Minibinder replacements against a bacterial molybdopterin-guanine dinucleotide biosynthesis protein A like protein

The target is a bacterial molybdopterin-guanine dinucleotide biosynthesis protein A like protein.

Target sequence: MLKDITSVQPLENYQLHLKFEDNQEGVVDISQLIEFTGIFAPLQDLTYFNQVKLNPEWGTIYWENGADLDPDVLYCIVTNQIISTYEKASFR

Starting binder: EKERYRDYLRFIAEEVYEAIREAYGEEVADRLVSLPDSGRISEEDRSIIRSAQYRVAEKYEDNPELAQLAAFQSPRSLLKARLEQLRAQ

Predicted starting complex, target first:
Amino acid sequence: MLKDITSVQPLENYQLHLKFEDNQEGVVDISQLIEFTGIFAPLQDLTYFNQVKLNPEWGTIYWENGADLDPDVLYCIVTNQIISTYEKASFR
Amino acid sequence: EKERYRDYLRFIAEEVYEAIREAYGEEVADRLVSLPDSGRISEEDRSIIRSAQYRVAEKYEDNPELAQLAAFQSPRSLLKARLEQLRAQ
């Protein structure tokens, strides 16, 4: 089930408040989702992290270096749903 | 430095395409790469792409940089990156 992100707001630390097109909303701690390596390495700098942007055509959040995060993954976290392979790796 | 980030994205985008091609054939893989930028990706197509993303993430599990790019980068950005690769040739 694909839901577009309609709003993103950086909070303290690596937390993002997200709202989706179905009016679901919540906070995701990105530092618990990813490791800050590779394309994500610049995100460890909170000043850079807080420059996250919304692409309203794709319904995705992104950073200038091309990093983005799958809105399905973020939606499942916000709604406490199971992400099969991701849950086994991250939430076990 | 900046080039490396784009190189990793292009690399993973190609790997995802190949995983789709191996599992579903070239016709399916080429159709998915050509999906329009607007509108929703169907649940069936999304499932195909997601399965391929996880398979690539598993293939590179010993390289966290590549594995999490495969697992967490959006299908839209991966498809776009692959299409740009094809057009650049």

Nothing here is measured in the lab: the structures and the effect of each replacement are computed predictions.

Round 1 is R40K/A71M. Binder Arg40 forms a salt bridge with target Glu21 and a hydrogen bond to the backbone of target Leu2; Ala71, in helix 4, has no consistent contact. With this pair, the binder's predicted hold on the target tightens. Lys40 keeps both interactions, and Met71 grazes target Asp70 and Val73. These small changes do not clearly explain the gain. Both replacements enter the parent sequence, on which the next round builds.

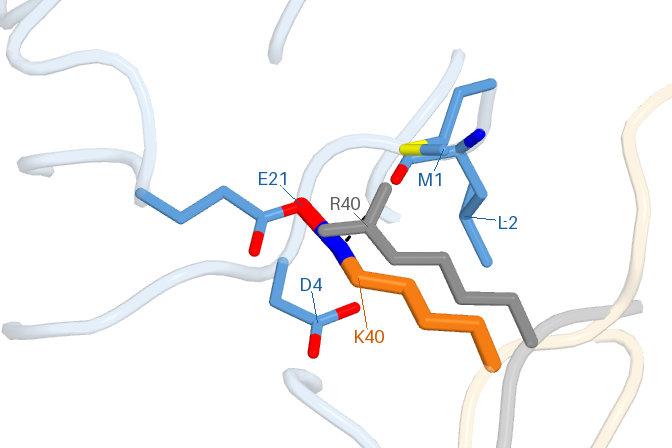
R40K, with the old side chain gray, the new one orange, and target Met1, Leu2, Asp4 and Glu21 blue. Dashes in these pictures mark polar contacts in a single prediction; the description keeps to bonds found in a majority of the models.

Round 2 is Q53K, in helix 3, where Gln53 only brushes target Asp70. Per the model, Q53K probably boosts affinity. Lys53 forms a salt bridge with that aspartate, while binder Arg46 trades target Asp70 for Asp4. Better charge pairing likely outweighs the contacts lost, including binder Lys40's hydrogen bond. The parent sequence takes Q53K.

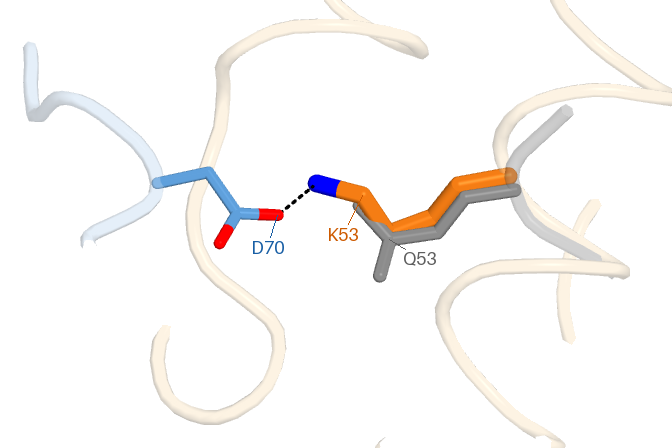
Q53K beside target Asp70.

Round 3, K53E, replaces the lysine that pairs with target Asp70. The computed call is that binding is sharply down. Glu53 hydrogen-bonds to target Tyr86 but puts a negative charge next to Asp70, presumably turning attraction into repulsion. Lys53 stays.

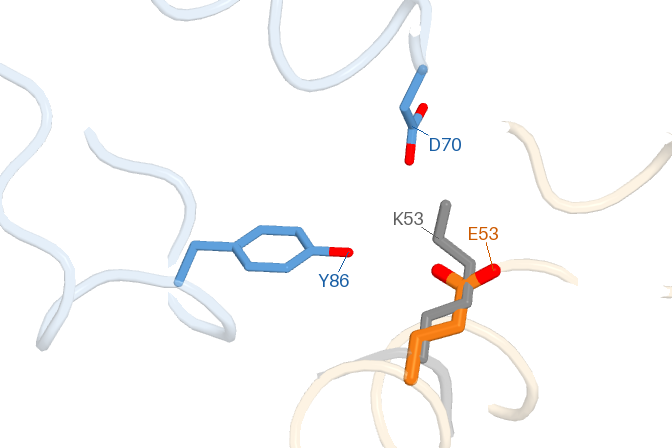
K53E with target Asp70 and Tyr86.

Round 4 is Q73G, in the loop after helix 4. Gln73 hydrogen-bonds to the target's Asp68 side chain and the backbone of its Gly66 and Asp68. Q73G is predicted to make the design bind worse. Gly73 only skims target Asp68 and Asp70, suggesting that this spot needs a side chain to reach the surface. The parent sequence is unchanged.

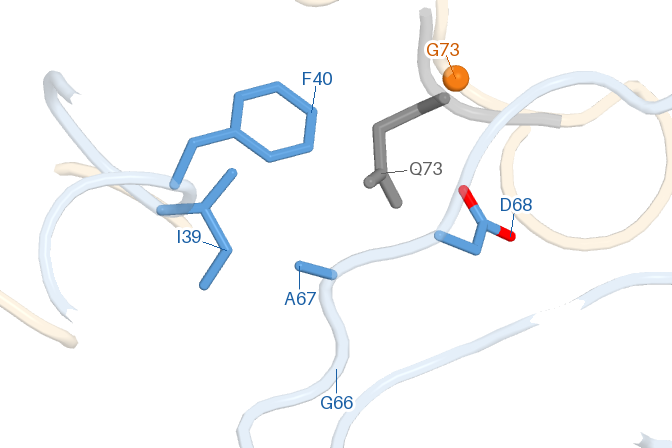
Q73G with target Ile39, Phe40, Gly66, Ala67 and Asp68.

Round 5 is Y5A/R76H. Tyr5, in helix 1, rests against target Ile39 and Asn65, and Arg76, in helix 5, against target Trp58. Introduced into the parent sequence, the pair produces a predicted gain in binding. Ala5 sits against target Gly38 and Ile39, and His76 still meets the tryptophan. Its flat ring may suit the indole, though either replacement could be responsible. Both are kept.

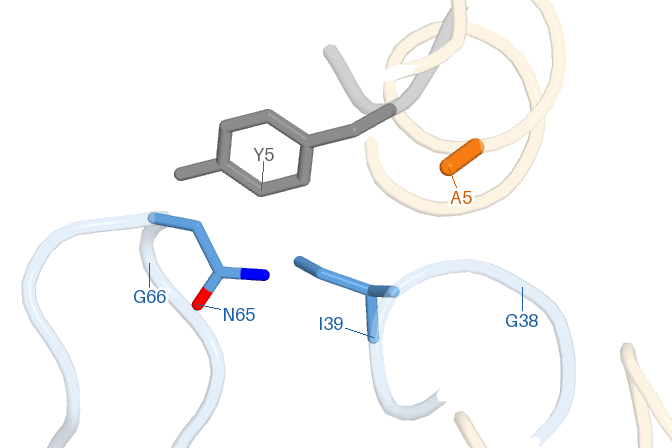
Y5A with target Gly38, Ile39, Asn65 and Gly66.

Round 6 is H76L/S77I, in helix 5. His76 lies against target Trp58, and Ser77 lightly contacts target Trp58, Gly66 and Asp68. With these replacements, the modelled hold loosens greatly. The binder cannot be placed reliably, so its new contacts are unknown. A branched, nonpolar isoleucine may fit poorly beside the aspartate, and losing the histidine may also matter. Neither is kept.

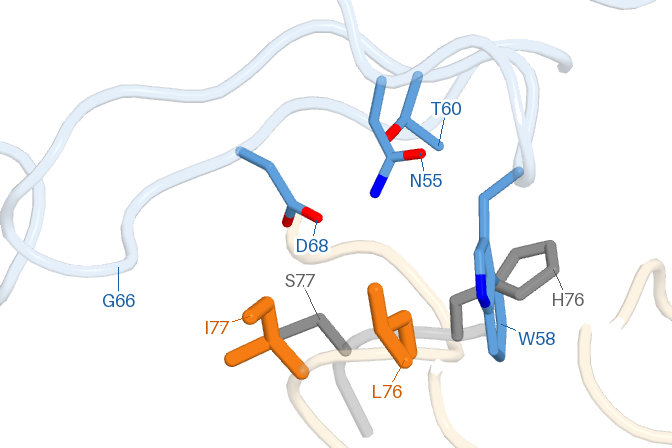
H76L/S77I with target Asn55, Trp58, Thr60, Gly66 and Asp68.

Round 7 is S38V/S74Y/K80E. Ser38, in helix 2, grazes target Glu57; loop residue Ser74 hydrogen-bonds to target Asp68 through both backbone and side chain; Lys80, in helix 5, leans on target Trp58. Per the model, the set probably lowers affinity by a wide margin. No dependable bound structure emerges. Tyrosine may be too large to reproduce serine's close hydrogen bonding, but its effect is not isolated. All three are dropped.

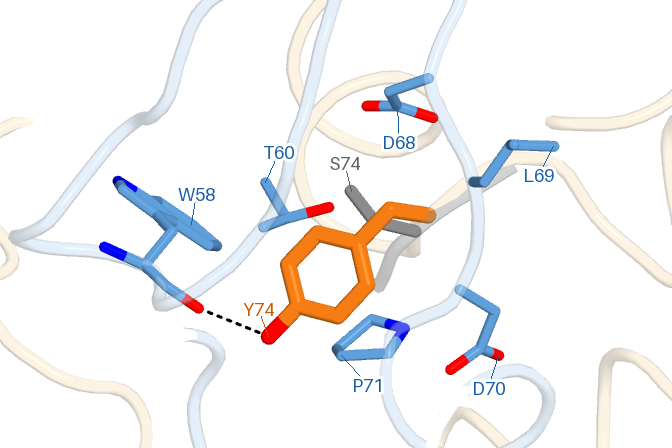
S74Y with target Trp58, Thr60 and Asp68 through Pro71.

Round 8 is H76I alone, changing the histidine that faces target Trp58. The prediction is that binding is down. Ile76 still touches the tryptophan, while binder Phe72 loses contact with target Leu69. A branched aliphatic group probably matches the indole less well than a flat ring does. His76 stays.

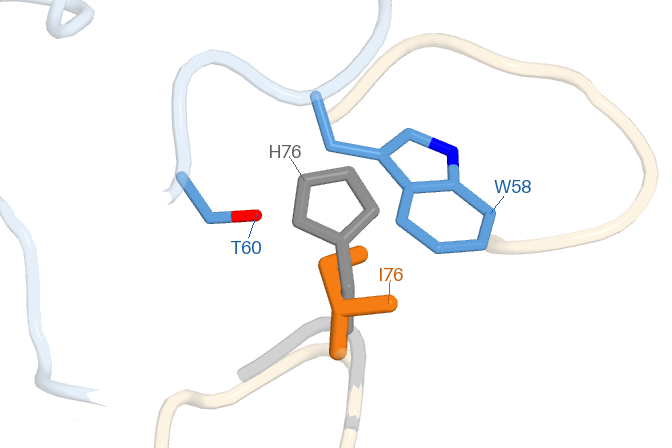
H76I with target Trp58 and Thr60.

Round 9 is Q73M, at the glutamine that hydrogen-bonds to target Gly66 and Asp68. Q73M is expected to make the design bind better. Met73 gives up those bonds and nestles against target Ile39, Phe40, Ala67 and Asp68, while binder Ser77 gains a hydrogen bond to that aspartate. Taken with Q73G, this suggests that filling a largely nonpolar patch matters more than keeping glutamine's polar bonds. Met73 joins the parent sequence.

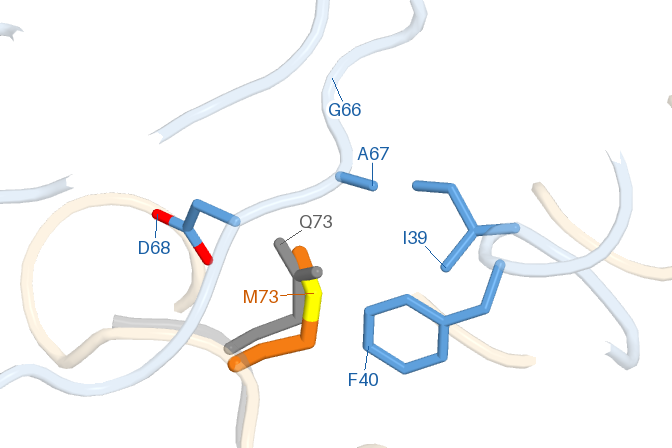
Q73M with target Ile39, Phe40, Gly66, Ala67 and Asp68.

Round 10 is R55K, at a helix 3 arginine with no lasting target contact. In the parent sequence, it produces essentially no net change in predicted binding. Lys55 keeps the charge and also stays off the target, which likely explains the result, although binder Met71 picks up contact with target Tyr86. Arg55 stays.

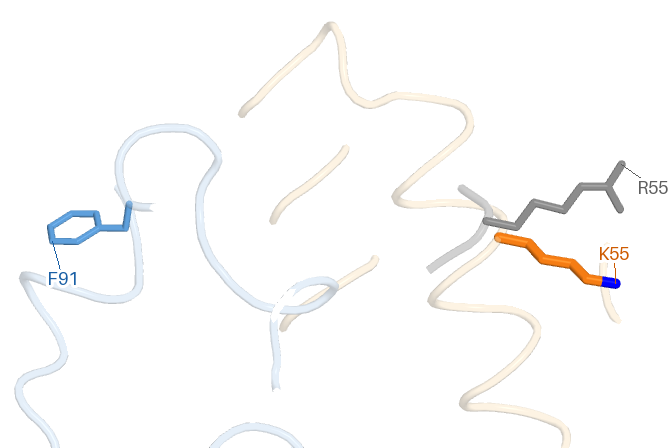
R55K with target Phe91.

Round 11 is E43Y, in helix 3. Glu43 hydrogen-bonds to the backbone of target Met1 and lies against target Leu2. With E43Y, the predicted hold is about the same. Tyr43 keeps the leucine contact without the hydrogen bond, so that bond may contribute little. The replacement is not carried forward.

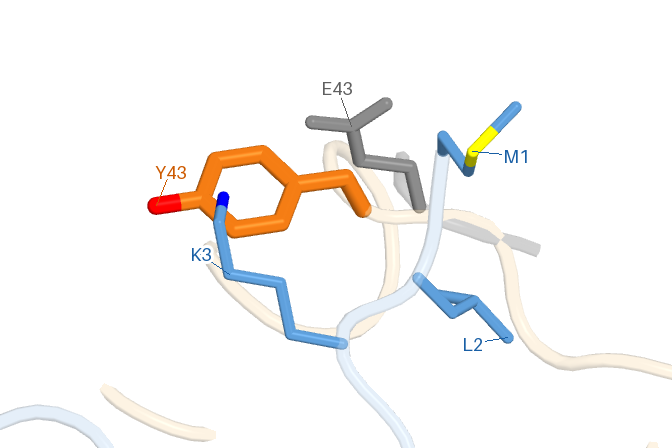
E43Y with target Met1, Leu2 and Lys3.

Round 12 is F72N/S74R. Phe72, in helix 4, contacts target Leu33, Ile34 and Val73 and shares a backbone hydrogen bond with target Asp70; Ser74 bonds to target Asp68. Per the model, the pair probably lowers affinity severely. The complex is too uncertain to give contacts. Polar asparagine may suit the hydrophobic patch poorly, or arginine, despite its complementary charge, may not fit where serine does. Both are discarded.

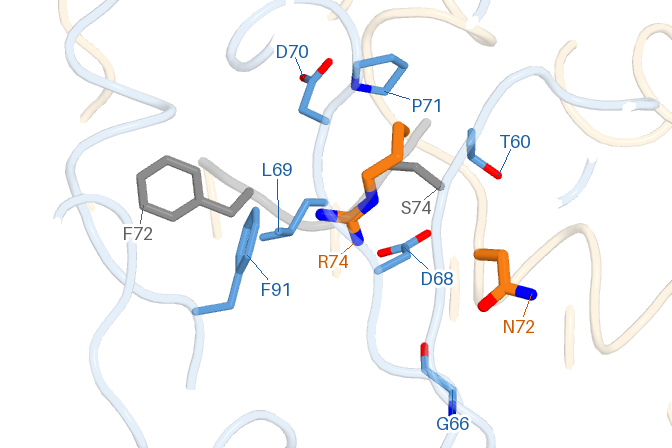
F72N/S74R with target Thr60, Gly66, Asp68 through Pro71, and Phe91.

Round 13 is E1Q/S38L/E43Q. The binder's terminal Glu1 has no regular partner, Ser38 brushes target Glu57, and Glu43 contacts target Met1 and Leu2. The computed call is that binding is roughly flat. Gln1 and Leu38 make no persistent contact, Gln43 lies against the same target residues, and binder Ala5 loses touch with target Ile39. These positions appear tolerant, and the parent sequence stands.

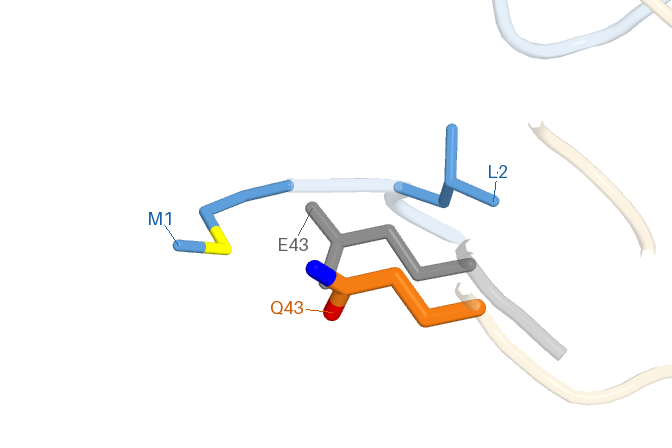
E43Q with target Met1 and Leu2.

Round 14 is K40H/R46Q/F72L. Loop residue Lys40 forms salt bridges with target Asp4 and Glu21, and Arg46, in helix 3, with target Asp4 and Asp72; Phe72 covers target Leu33, Ile34 and Val73. The variant is predicted to bind much as before. His40 disengages, Gln46 touches target Leu2 and bonds to its backbone, and Leu72 preserves the phenylalanine's contacts. Either the salt bridges add little, or another change offsets their loss. None is retained.

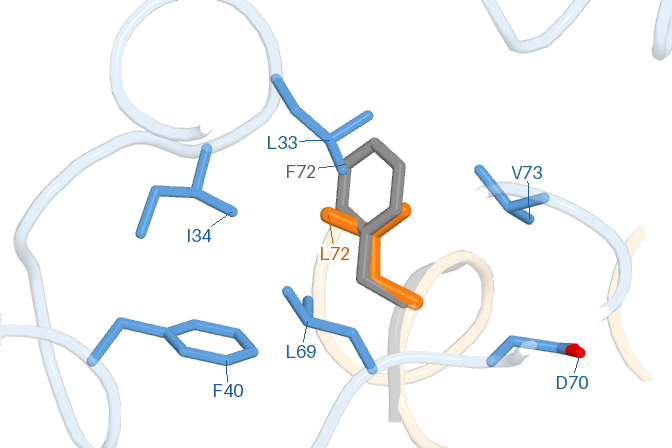
F72L with target Leu33, Ile34, Phe40, Leu69, Asp70 and Val73.

Round 15 is Y24F/Q68H/L69R. Tyr24, in helix 1, has no stable contact. In helix 4, Gln68 lies against target Glu35 and Phe40 and hydrogen-bonds to the target's Thr37 and Glu35 backbone, while binder Leu69 skims target Ile39 and Phe40. Introduced into the parent sequence, the set produces a large predicted loss in binding. No trustworthy arrangement is found. Losing glutamine's bonds or placing a charge beside nonpolar residues could each be the cause. The set is dropped.

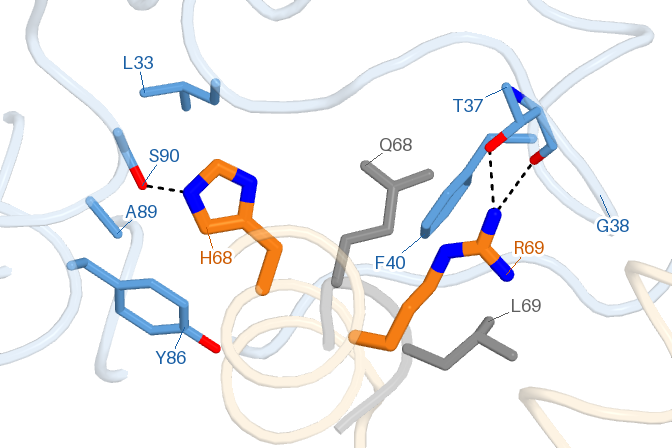
Q68H/L69R with target Leu33, Thr37, Gly38, Phe40 and Tyr86.

Round 16 is S47L/I49V/F72A. Ser47 and Ile49, in helix 3, lack consistent contacts, while Phe72 meets target Leu33, Ile34, Val73 and the Asp70 backbone. With these replacements, the predicted hold tightens. Leu47 reaches target Leu2, Val49 stays off the interface, and Ala72 touches target Phe40 while keeping the backbone bond. Binder Leu35 and Ile41 now press against target Trp58, and binder Gly39 hydrogen-bonds to it through the backbone. The smaller alanine may let the binder settle differently, but the credit cannot be assigned to one replacement. All three are kept.

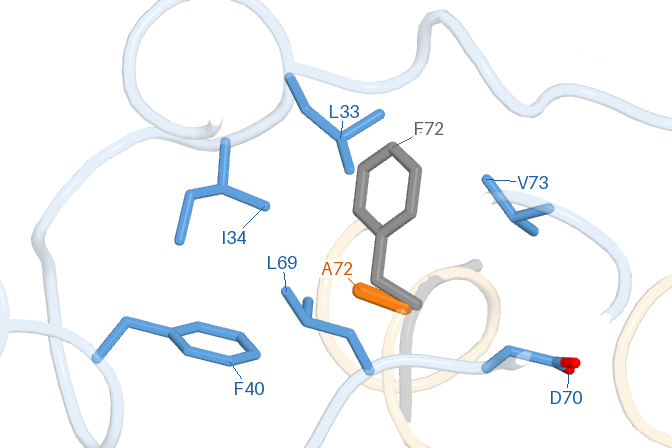
F72A with target Leu33, Ile34, Phe40, Leu69, Asp70 and Val73.

The best design overall carries Y5A/R40K/S47L/I49V/Q53K/A71M/F72A/Q73M/R76H and is predicted to bind far better than the starting binder, with a confidently modelled interface.

Final binder: EKERARDYLRFIAEEVYEAIREAYGEEVADRLVSLPDSGKISEEDRLIVRSAKYRVAEKYEDNPELAQLAMAMSPHSLLKARLEQLRAQ

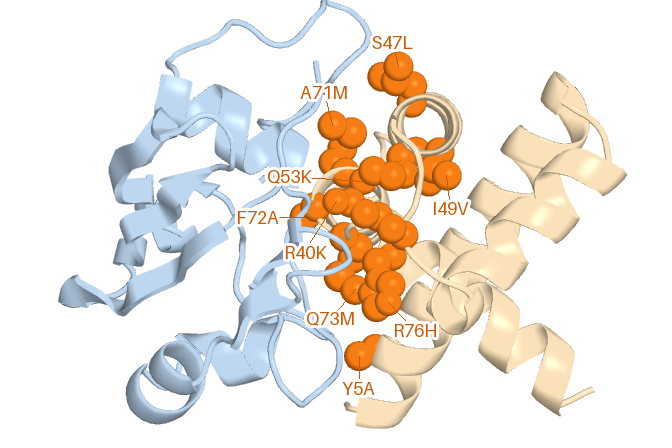
The final complex, with the target pale blue, the binder pale orange, and side chains that differ from the start as orange spheres.

The predictions favor a binder that engages the target's Asp68 and Asp70 and the nonpolar surfaces around its Phe40 and Trp58. Single replacements give the clearest support for a positive lysine at binder position 53, a hydrophobic methionine at 73, and histidine over isoleucine at 76. Combined replacements suggest keeping small hydrogen-bonding serines at binder positions 74 and 77 and glutamine at 68. Position 72 keeps its backbone bond without an aromatic ring, and in the best design nonpolar side chains at 35, 41 and 79 contact target Trp58, while one at 47 meets target Leu2. The predictions disfavor a negative charge at binder position 53 and glycine at 73, and, less certainly, bulky residues at 74 or 77, asparagine at 72 and arginine at 69.